# Shaping a nanobody against a YlxR domain protein

The starting design is a nanobody (VHH) set against the helices and loops of a YlxR domain-containing protein from Actinomycetes. All structures and binding effects here are computed, not measured.

Target: MAGPTRTCVGCRSRVPASDLLRFVAVGSEGDLRLQPDPSRRLPGRGAHLHPDPACFAQAERRRAFGRALRLTGVADTGLLAEHIRAVSVPRGTTDDGAVSAPSMSSKVGRPR

Starting nanobody: EVQLVESGGGLVQAGGSLRLSCVASGITVENYFLAWYRQPPGNERDWVATIHGRMIVYADSVKGRFTVSRDNAKNTLYLQMNSLEPEDTATYYCWDRKNKIWGQGTLVTVSS

Predicted structure:
């Protein structure tokens, strides 16, 4: 009863905002991209989506991202897609994707 | 309190069919946001399909071959897999997005 509700741009259900991933458009013409905002701290017009590949796919098919964020061009959805994939898949590493351990040790995989 | 238990996995020849079950407790499958994922040996979990209300969405790799359904009386989610390919070999998991609960998985092996 408390807490705000928002509409998922994929499935269009109205649910508590805490169930949804907020995202915003960042960048400028020719370099516009959708930025995940899990902490809801980024400025600007935001939109919301269940962090589930189905809702992402529905939003893409319906071209809902541009409409929800009032974009005049095409935005790169790669960061949003990868974020959704990451939160949906258990990690196999010791440090579940958090900031790397001290830089004094060598690591296989993503550099800092 | 929420539990998901997958079953129905096994060894099947390419081109064959198999039906997986996910029995839920602590939630009802009728109205919940549920998904099937699979984890091929040595790889990350990949999304297979999602059901949320009347929305059913499939990953492109299984569309047309796999069907999700539910039996509300048995509180069970099903994944009917037809025309199986060796690439479908994986441990299949049921996922409850709201409570962030995975089942323990059921192994499907598709031999060529």
């Amino acid at each position: 009863m408390a807490g705000p509700t928002r509409t998922c741009v994929g499935c269009r259900s109205r649910v508590p905002a805490s169930d949804l991933l907020r995202f915003v458009a960042v960048g400028s013409e020719g370099d516009l991209r959708l930025q995940p905002d899990p902490s809801r701290r980024l400025p600007g017009r935001g939109a919301h989506l269940h962090p589930d590949p189905a809702c992402f796919a529905q939003a893409e098919r319906r071209r809902a991202f541009g409409r929800a964020l009032r974009l005049t061009g095409v935005a790169d959805t790669g960061l949003l897609a990868e974020h959704i994939r990451a939160v949906s898949v258990p990690r196999g590493t010791t440090d579940d994707g958090a900031v790397s351990a001290p830089s004094m040790s060598s690591k296989v995989g993503r550099p800092r | 309190e929420v539990q998901l238990v997958e079953s129905g996995g096994g060894l099947v020849q390419a081109g064959g069919s198999l039906r997986l079950s996910c029995v839920a407790s602590g939630i009802t499958v009728e109205n919940y946001f549920l998904a099937w994922y699979r984890q091929p040996p040595g790889n990350e979990r990949d999304w297979v399909a999602t059901i949320h209300g009347r929305m059913i969405v499939y990953a492109d790799s299984v569309k047309g071959r796999f069907t999700v359904s539910r039996d509300n009386a048995k509180n069970t989610l099903y994944l009917q897999m037809n025309s199986l390919e060796p690439e479908d070999t994986a441990t299949y998991y049921c996922w409850d997005r709201k409570n962030k609960i995975w089942g323990q998985g059921t192994l499907v092996t598709v031999s060529s």

Numbering is sequential along each chain, not by antibody convention.

The binder's Phe33, in CDR1, rests on target His50, Asp52 and Cys55. In CDR2, Thr50 hydrogen-bonds to target Asp52, Thr50 and Val57 meet Ala54, His52 and Met55 touch Cys11, and Met55 and Val57 reach Gln58. CDR3's Arg97 forms a salt bridge with target Asp52 and hydrogen-bonds to Pro51's backbone. In the framework, Trp47 covers target Pro53 and Ala54, while Arg45 and Trp102 meet Pro90.

Every mutation is in the binder, and each design is compared with the baseline, the best so far.

## Design 1

Q: What happens if we mutate phenylalanine 33 to tryptophan and CDR2's tyrosine 58 to histidine?

A: The modelled interaction gets stronger, and both mutations enter the baseline. Trp33 offers a broader ring to the same target residues, while position 58 has no lasting contact before or after. The binder resettles, bringing Trp47 onto target Ala57 but losing the Thr50 and Arg97 hydrogen bonds and Met55's packing against Cys11. Neither mutation can be credited alone.

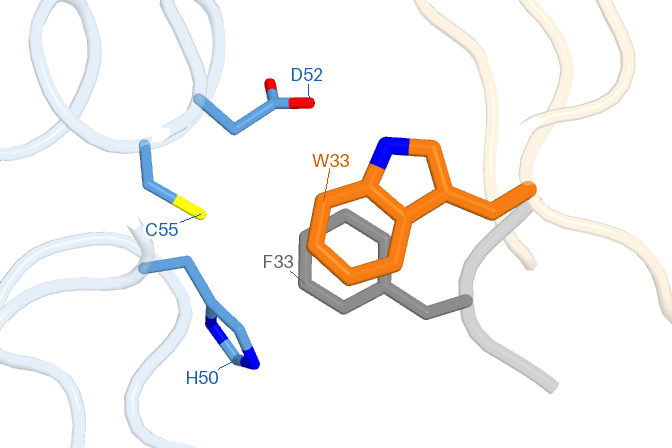
Phenylalanine 33 to tryptophan beside target His50, Asp52 and Cys55, with the old side chain gray, the new one orange and the target blue. These views use one predicted model apiece and draw its polar contacts as dashes; the text goes by what most predictions agree on, which may be fewer bonds.

## Design 2

Q: How about threonine 50 to valine with arginine 97 to tyrosine?

A: The calculation strongly disfavors the pair. Both new side chains lie against target Asp52 and Pro53, but neutral tyrosine cannot keep arginine's salt bridge. As the binder moves, Trp33 leaves target Cys55 and Val57 leaves Gln58. Crowding an acid while removing its partner plausibly hurts.

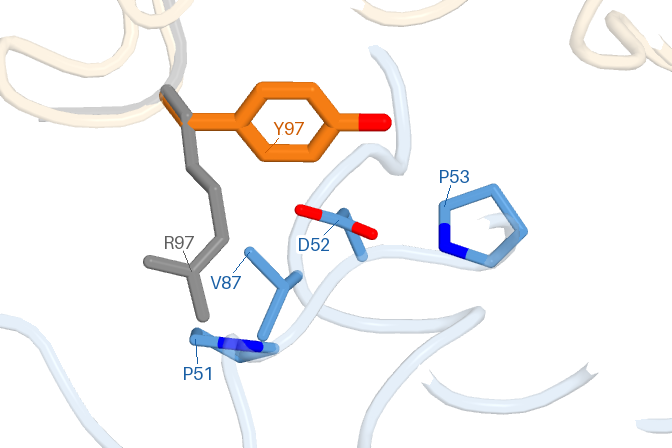
Arginine 97 to tyrosine near target Pro51, Asp52, Pro53 and Val87, with the old binder overlaid on the new pose.

## Design 3

Q: Does glutamate 30 to serine, in CDR1, matter?

A: It is predicted to be advantageous, so Ser30 joins the baseline. A negative charge disappears, but neither residue holds a target contact, leaving the gain unexplained.

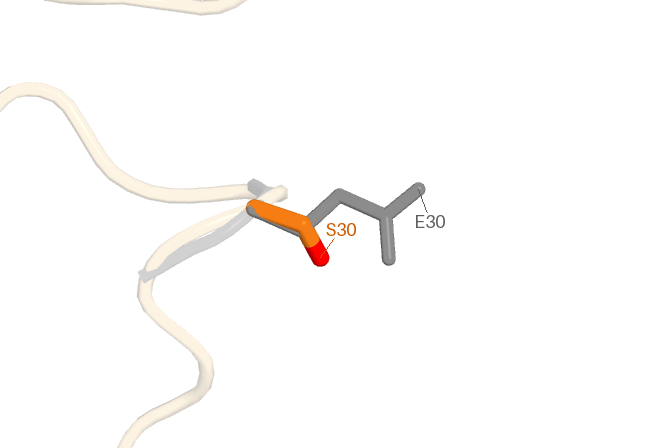
Glutamate 30 to serine, old binder overlaid on the new pose, with no target residue close enough to draw.

## Design 4

Q: And glycine 53 to alanine, in CDR2?

A: The predicted effect is negative. Neither residue engages the target. Alanine allows fewer backbone shapes than glycine, but the contacts offer no explanation.

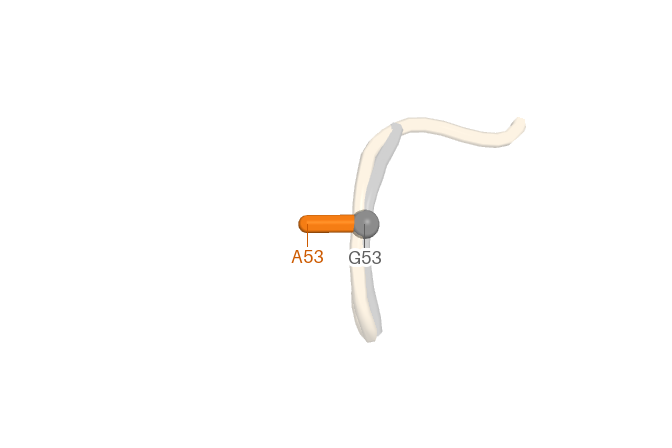
Glycine 53 to alanine, old binder overlaid on the new pose, with no target residue in range.

## Design 5

Q: Suppose we combine serine 30 to arginine, tryptophan 33 to phenylalanine, glycine 53 to arginine and histidine 58 to tyrosine?

A: This design is much less likely to bind, by the model. Phe33 keeps tryptophan's partners, Arg30 makes no contact, and Arg53 only grazes target Ser13. A backbone hydrogen bond to target Arg61, which His58 shows in the current baseline, is lost. The repositioned binder regains Thr50's bond to Asp52 but lifts Trp47 off Ala57. No single cause stands out.

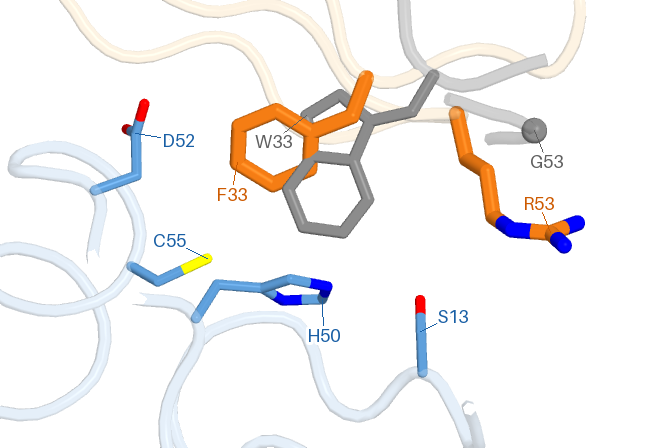
Tryptophan 33 to phenylalanine and glycine 53 to arginine, with target Ser13, His50, Asp52 and Cys55.

## Design 6

Q: What does alanine 59 to glycine, in CDR2, do?

A: It is predicted to be tolerated, with about no change, and the baseline keeps alanine. Both residues merely brush target Arg61, so the methyl group probably contributes little.

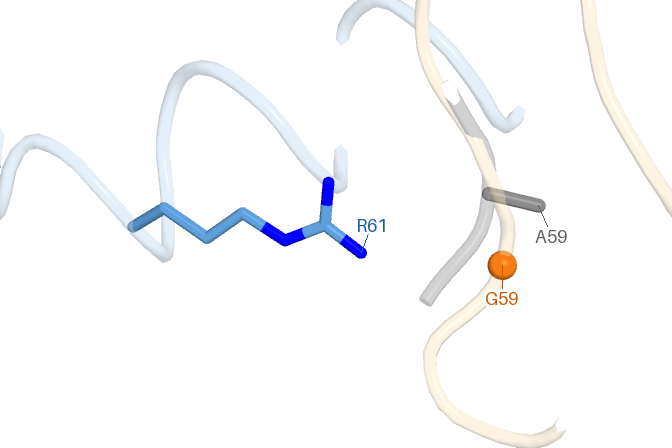
Alanine 59 to glycine beside target Arg61.

## Design 7

Q: What if we mutate threonine 50 to serine?

A: The modelled interaction gets weaker. Serine keeps the hydroxyl but lacks the methyl, and packing against target Ala54 fades to a light touch. That small nonpolar contact seems to matter, even though Met55 now settles against target Cys11.

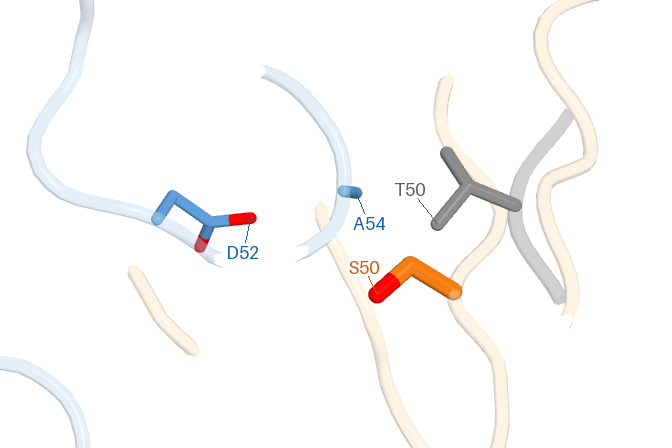
Threonine 50 to serine near target Asp52 and Ala54.

## Design 8

Q: What follows from tryptophan 33 to asparagine, methionine 55 to phenylalanine, valine 57 to threonine and alanine 59 to valine?

A: The set is predicted to be severely damaging. No reliable placement emerges, so new contacts cannot be read. Losing the ring over target His50, Asp52 and Cys55 and putting a hydroxyl beside Ala54 are both plausible causes.

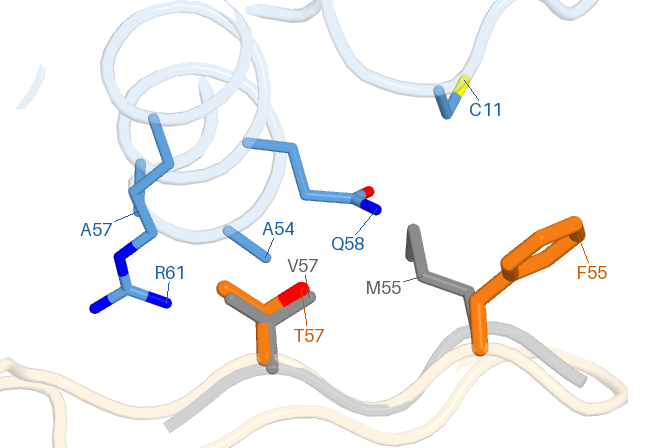
Valine 57 to threonine and methionine 55 to phenylalanine, overlaid on the baseline pose near target Cys11, Ala54, Ala57, Gln58 and Arg61.

## Design 9

Q: How does tryptophan 33 to histidine fare with alanine 59 to tyrosine?

A: The predicted effect is strongly negative. The smaller, more polar His33 only skims target Asp52 and Ala54, and Tyr59 loses alanine's faint contact with Arg61. The binder slides, pulling Val57 from Ala54 and breaking a salt bridge between framework Asp46 and target Arg85. Histidine may cover too little surface, though it is not tested alone.

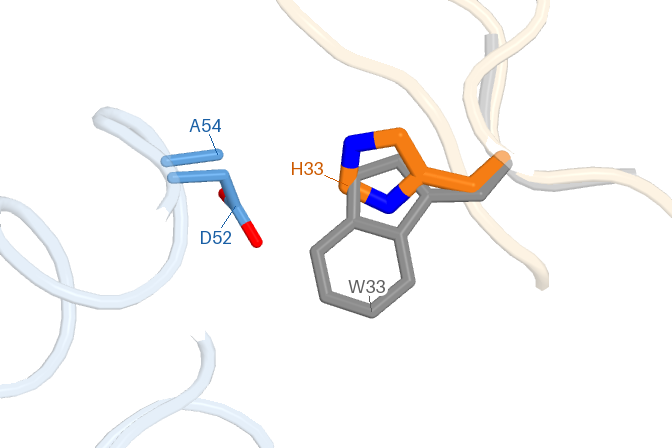
Tryptophan 33 to histidine near target Asp52 and Ala54, with the old binder overlaid on the new pose.

## Design 10

Q: What about valine 57 to arginine?

A: By the model, binding becomes far less likely. Valine nestles against target Ala54 and Gln58, whereas with arginine no dependable arrangement is found. A long, positive side chain probably suits this snug spot poorly, especially near target Arg61.

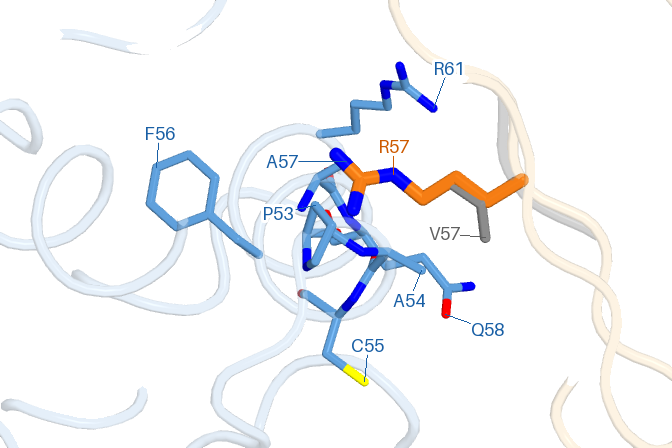
Valine 57 to arginine, overlaid on the baseline pose near target Ala54, Ala57, Gln58 and Arg61.

## Design 11

Q: And valine 57 to isoleucine with histidine 58 to tyrosine?

A: The modelled interaction gets much weaker. Ile57 only brushes target Ala54, Ala57, Gln58 and Arg61, and Tyr58 lacks the backbone bond to Arg61. The binder shifts, carrying Trp33 from target His50 and Asp52 to Cys11. Even one extra carbon may spoil the fit, but Tyr58 could equally be responsible.

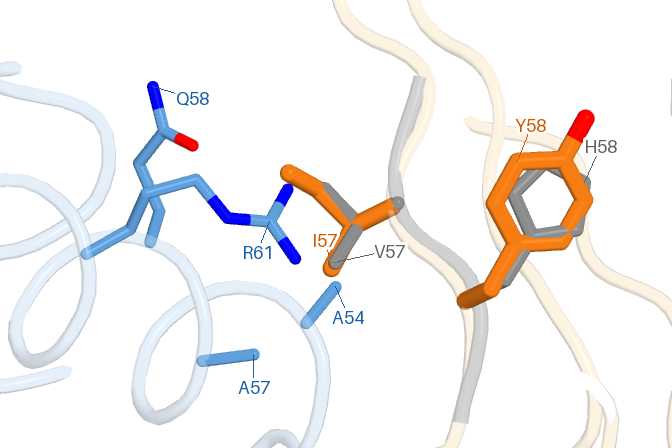
Valine 57 to isoleucine and histidine 58 to tyrosine near target Ala54, Ala57, Gln58 and Arg61, with the old binder overlaid on the new pose.

## Design 12

Q: What comes of tryptophan 33 to phenylalanine, threonine 50 to lysine, methionine 55 to phenylalanine and valine 57 to phenylalanine?

A: They are heavily disfavored by the calculation, and the binder's placement is uncertain. Both compact residues against target Ala54 become bulky, so crowding is a reasonable, unproven explanation.

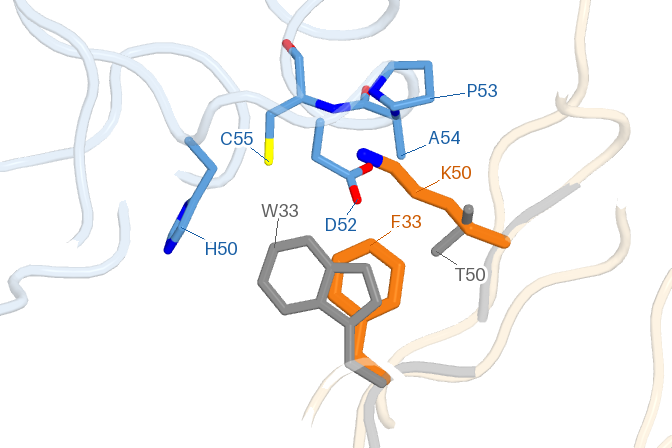
Tryptophan 33 to phenylalanine and threonine 50 to lysine, overlaid on the baseline pose near target His50, Asp52, Pro53, Ala54 and Cys55.

## Design 13

Q: What does threonine 50 to valine do alone?

A: It is predicted to be very damaging. Threonine sits against target Ala54, but the similarly shaped valine yields no trustworthy complex. The hydroxyl may matter beside charged target Asp52, even without a steady hydrogen bond. This mutation could also account for much of design 2's loss.

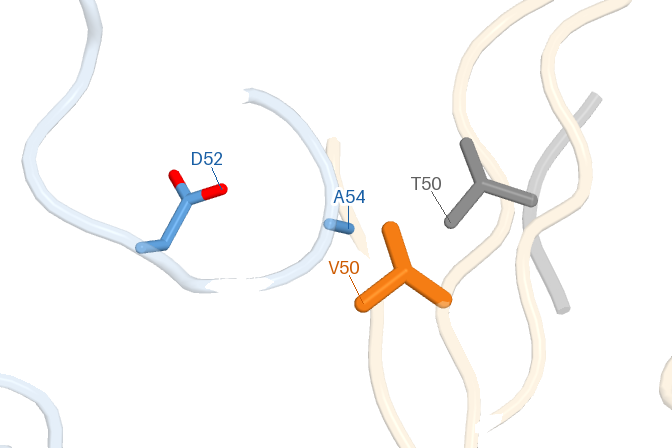
Threonine 50 to valine beside target Asp52 and Ala54.

## Design 14

Q: Now take threonine 50 to alanine, valine 57 to arginine, alanine 59 to methionine and arginine 97 to tyrosine. What results?

A: The predicted effect is sharply negative, with no credible placement. Both residues against target Ala54 change, and Asp52 loses its salt-bridge partner. Arg57 is already highly damaging alone in the model, so we learn little about the rest.

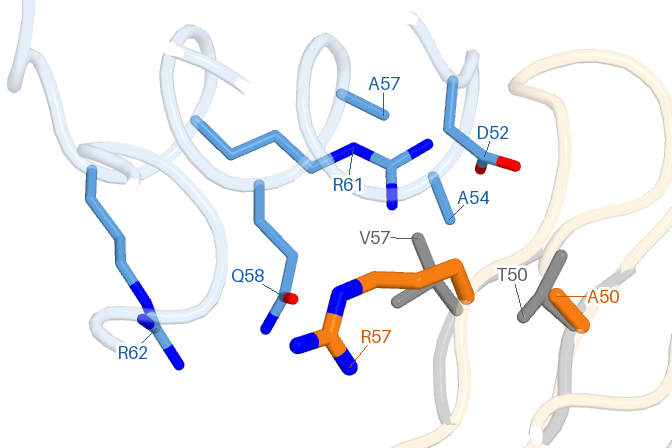
Valine 57 to arginine and threonine 50 to alanine, overlaid on the baseline pose near target Asp52, Ala54, Gln58 and Arg61.

## Design 15

Q: What of tyrosine 32 to arginine in CDR1, histidine 52 to threonine and glycine 53 to alanine in CDR2, and tryptophan 95 to asparagine in CDR3?

A: The calculation favors this design, which becomes the baseline. None of these positions holds a target contact before or after. Elsewhere, Trp33 gains a hydrogen bond to target Asp52, as its ring NH allows, Arg54 bonds to target Ser13, and Arg45 meets target Val89. The benefit appears indirect and cannot be assigned to one mutation. Ala53, disfavored alone, is carried along.

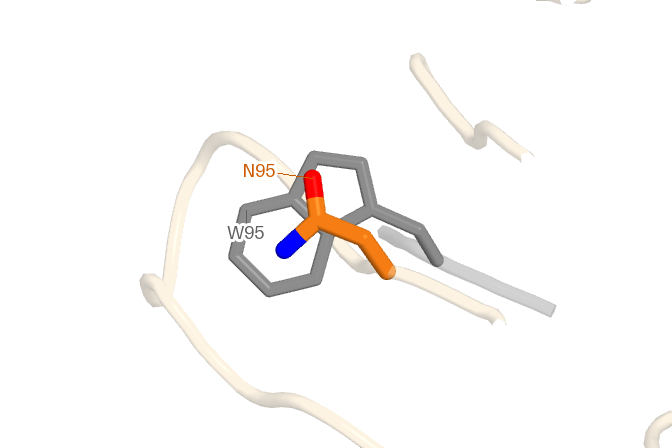
Tryptophan 95 to asparagine, with no target residue near enough to draw.

## Design 16

Q: How do threonine 50 to valine, methionine 55 to threonine, histidine 58 to glutamine and arginine 97 to tyrosine fare?

A: The modelled interaction gets far weaker, and the complex is too uncertain to read. The replaced residues meet target Ala54, Cys11, Arg61 and Asp52, respectively. Given design 13, Val50 alone might explain the loss.

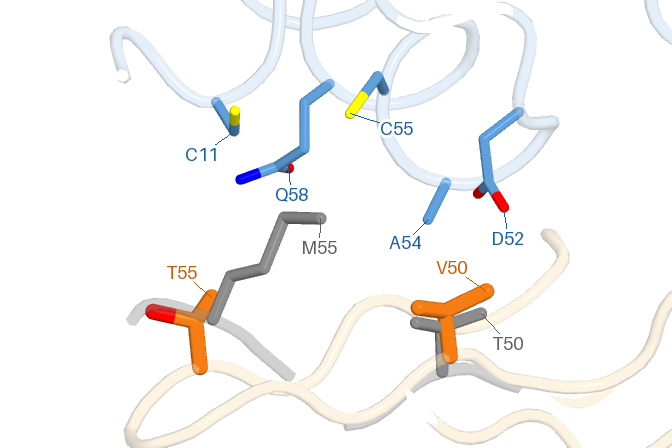
Methionine 55 to threonine and threonine 50 to valine, overlaid on the baseline pose near target Cys11, Asp52, Ala54, Cys55 and Gln58.

## The resulting nanobody

Design 15 is the best overall, with a confidently modelled interface, and the calculation favors it by far over the start. It carries Ser30, Arg32, Trp33, Thr52, Ala53, His58 and Asn95.

Final sequence: EVQLVESGGGLVQAGGSLRLSCVASGITVSNRWLAWYRQPPGNERDWVATITARMIVHADSVKGRFTVSRDNAKNTLYLQMNSLEPEDTATYYCNDRKNKIWGQGTLVTVSS

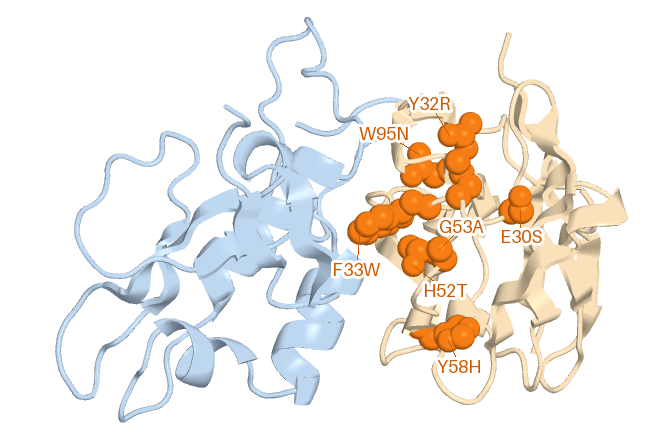
The final complex, target pale blue and binder pale orange, with side chains that differ from the start as orange spheres.

## What this target wants

Around target Asp52, the predictions favor a large aromatic hydrogen-bond donor, Trp33, and a positive partner, Arg97, though neither is mutated alone. Against target Ala54 they favor compact, branched residues: Thr50, with both methyl and hydroxyl, and nonpolar Val57.

The favored design also keeps Met55 on target Cys11, Arg54 bonded to Ser13 and His58's backbone bond to Arg61. Its framework, never varied, lays Trp47 over target Pro53, Ala54 and Ala57, and Trp102 over Val89 and Pro90. Binder Glu44 and Asp46 pair with target Arg85, and Asp60 with Arg61.

The predictions argue against serine or valine at 50 and arginine at 57. Less directly, they discourage shrinking Trp33, replacing Arg97 or adding bulk beside target Ala54. They favor preserving this core while exploring positions outside the contact surface, such as 30.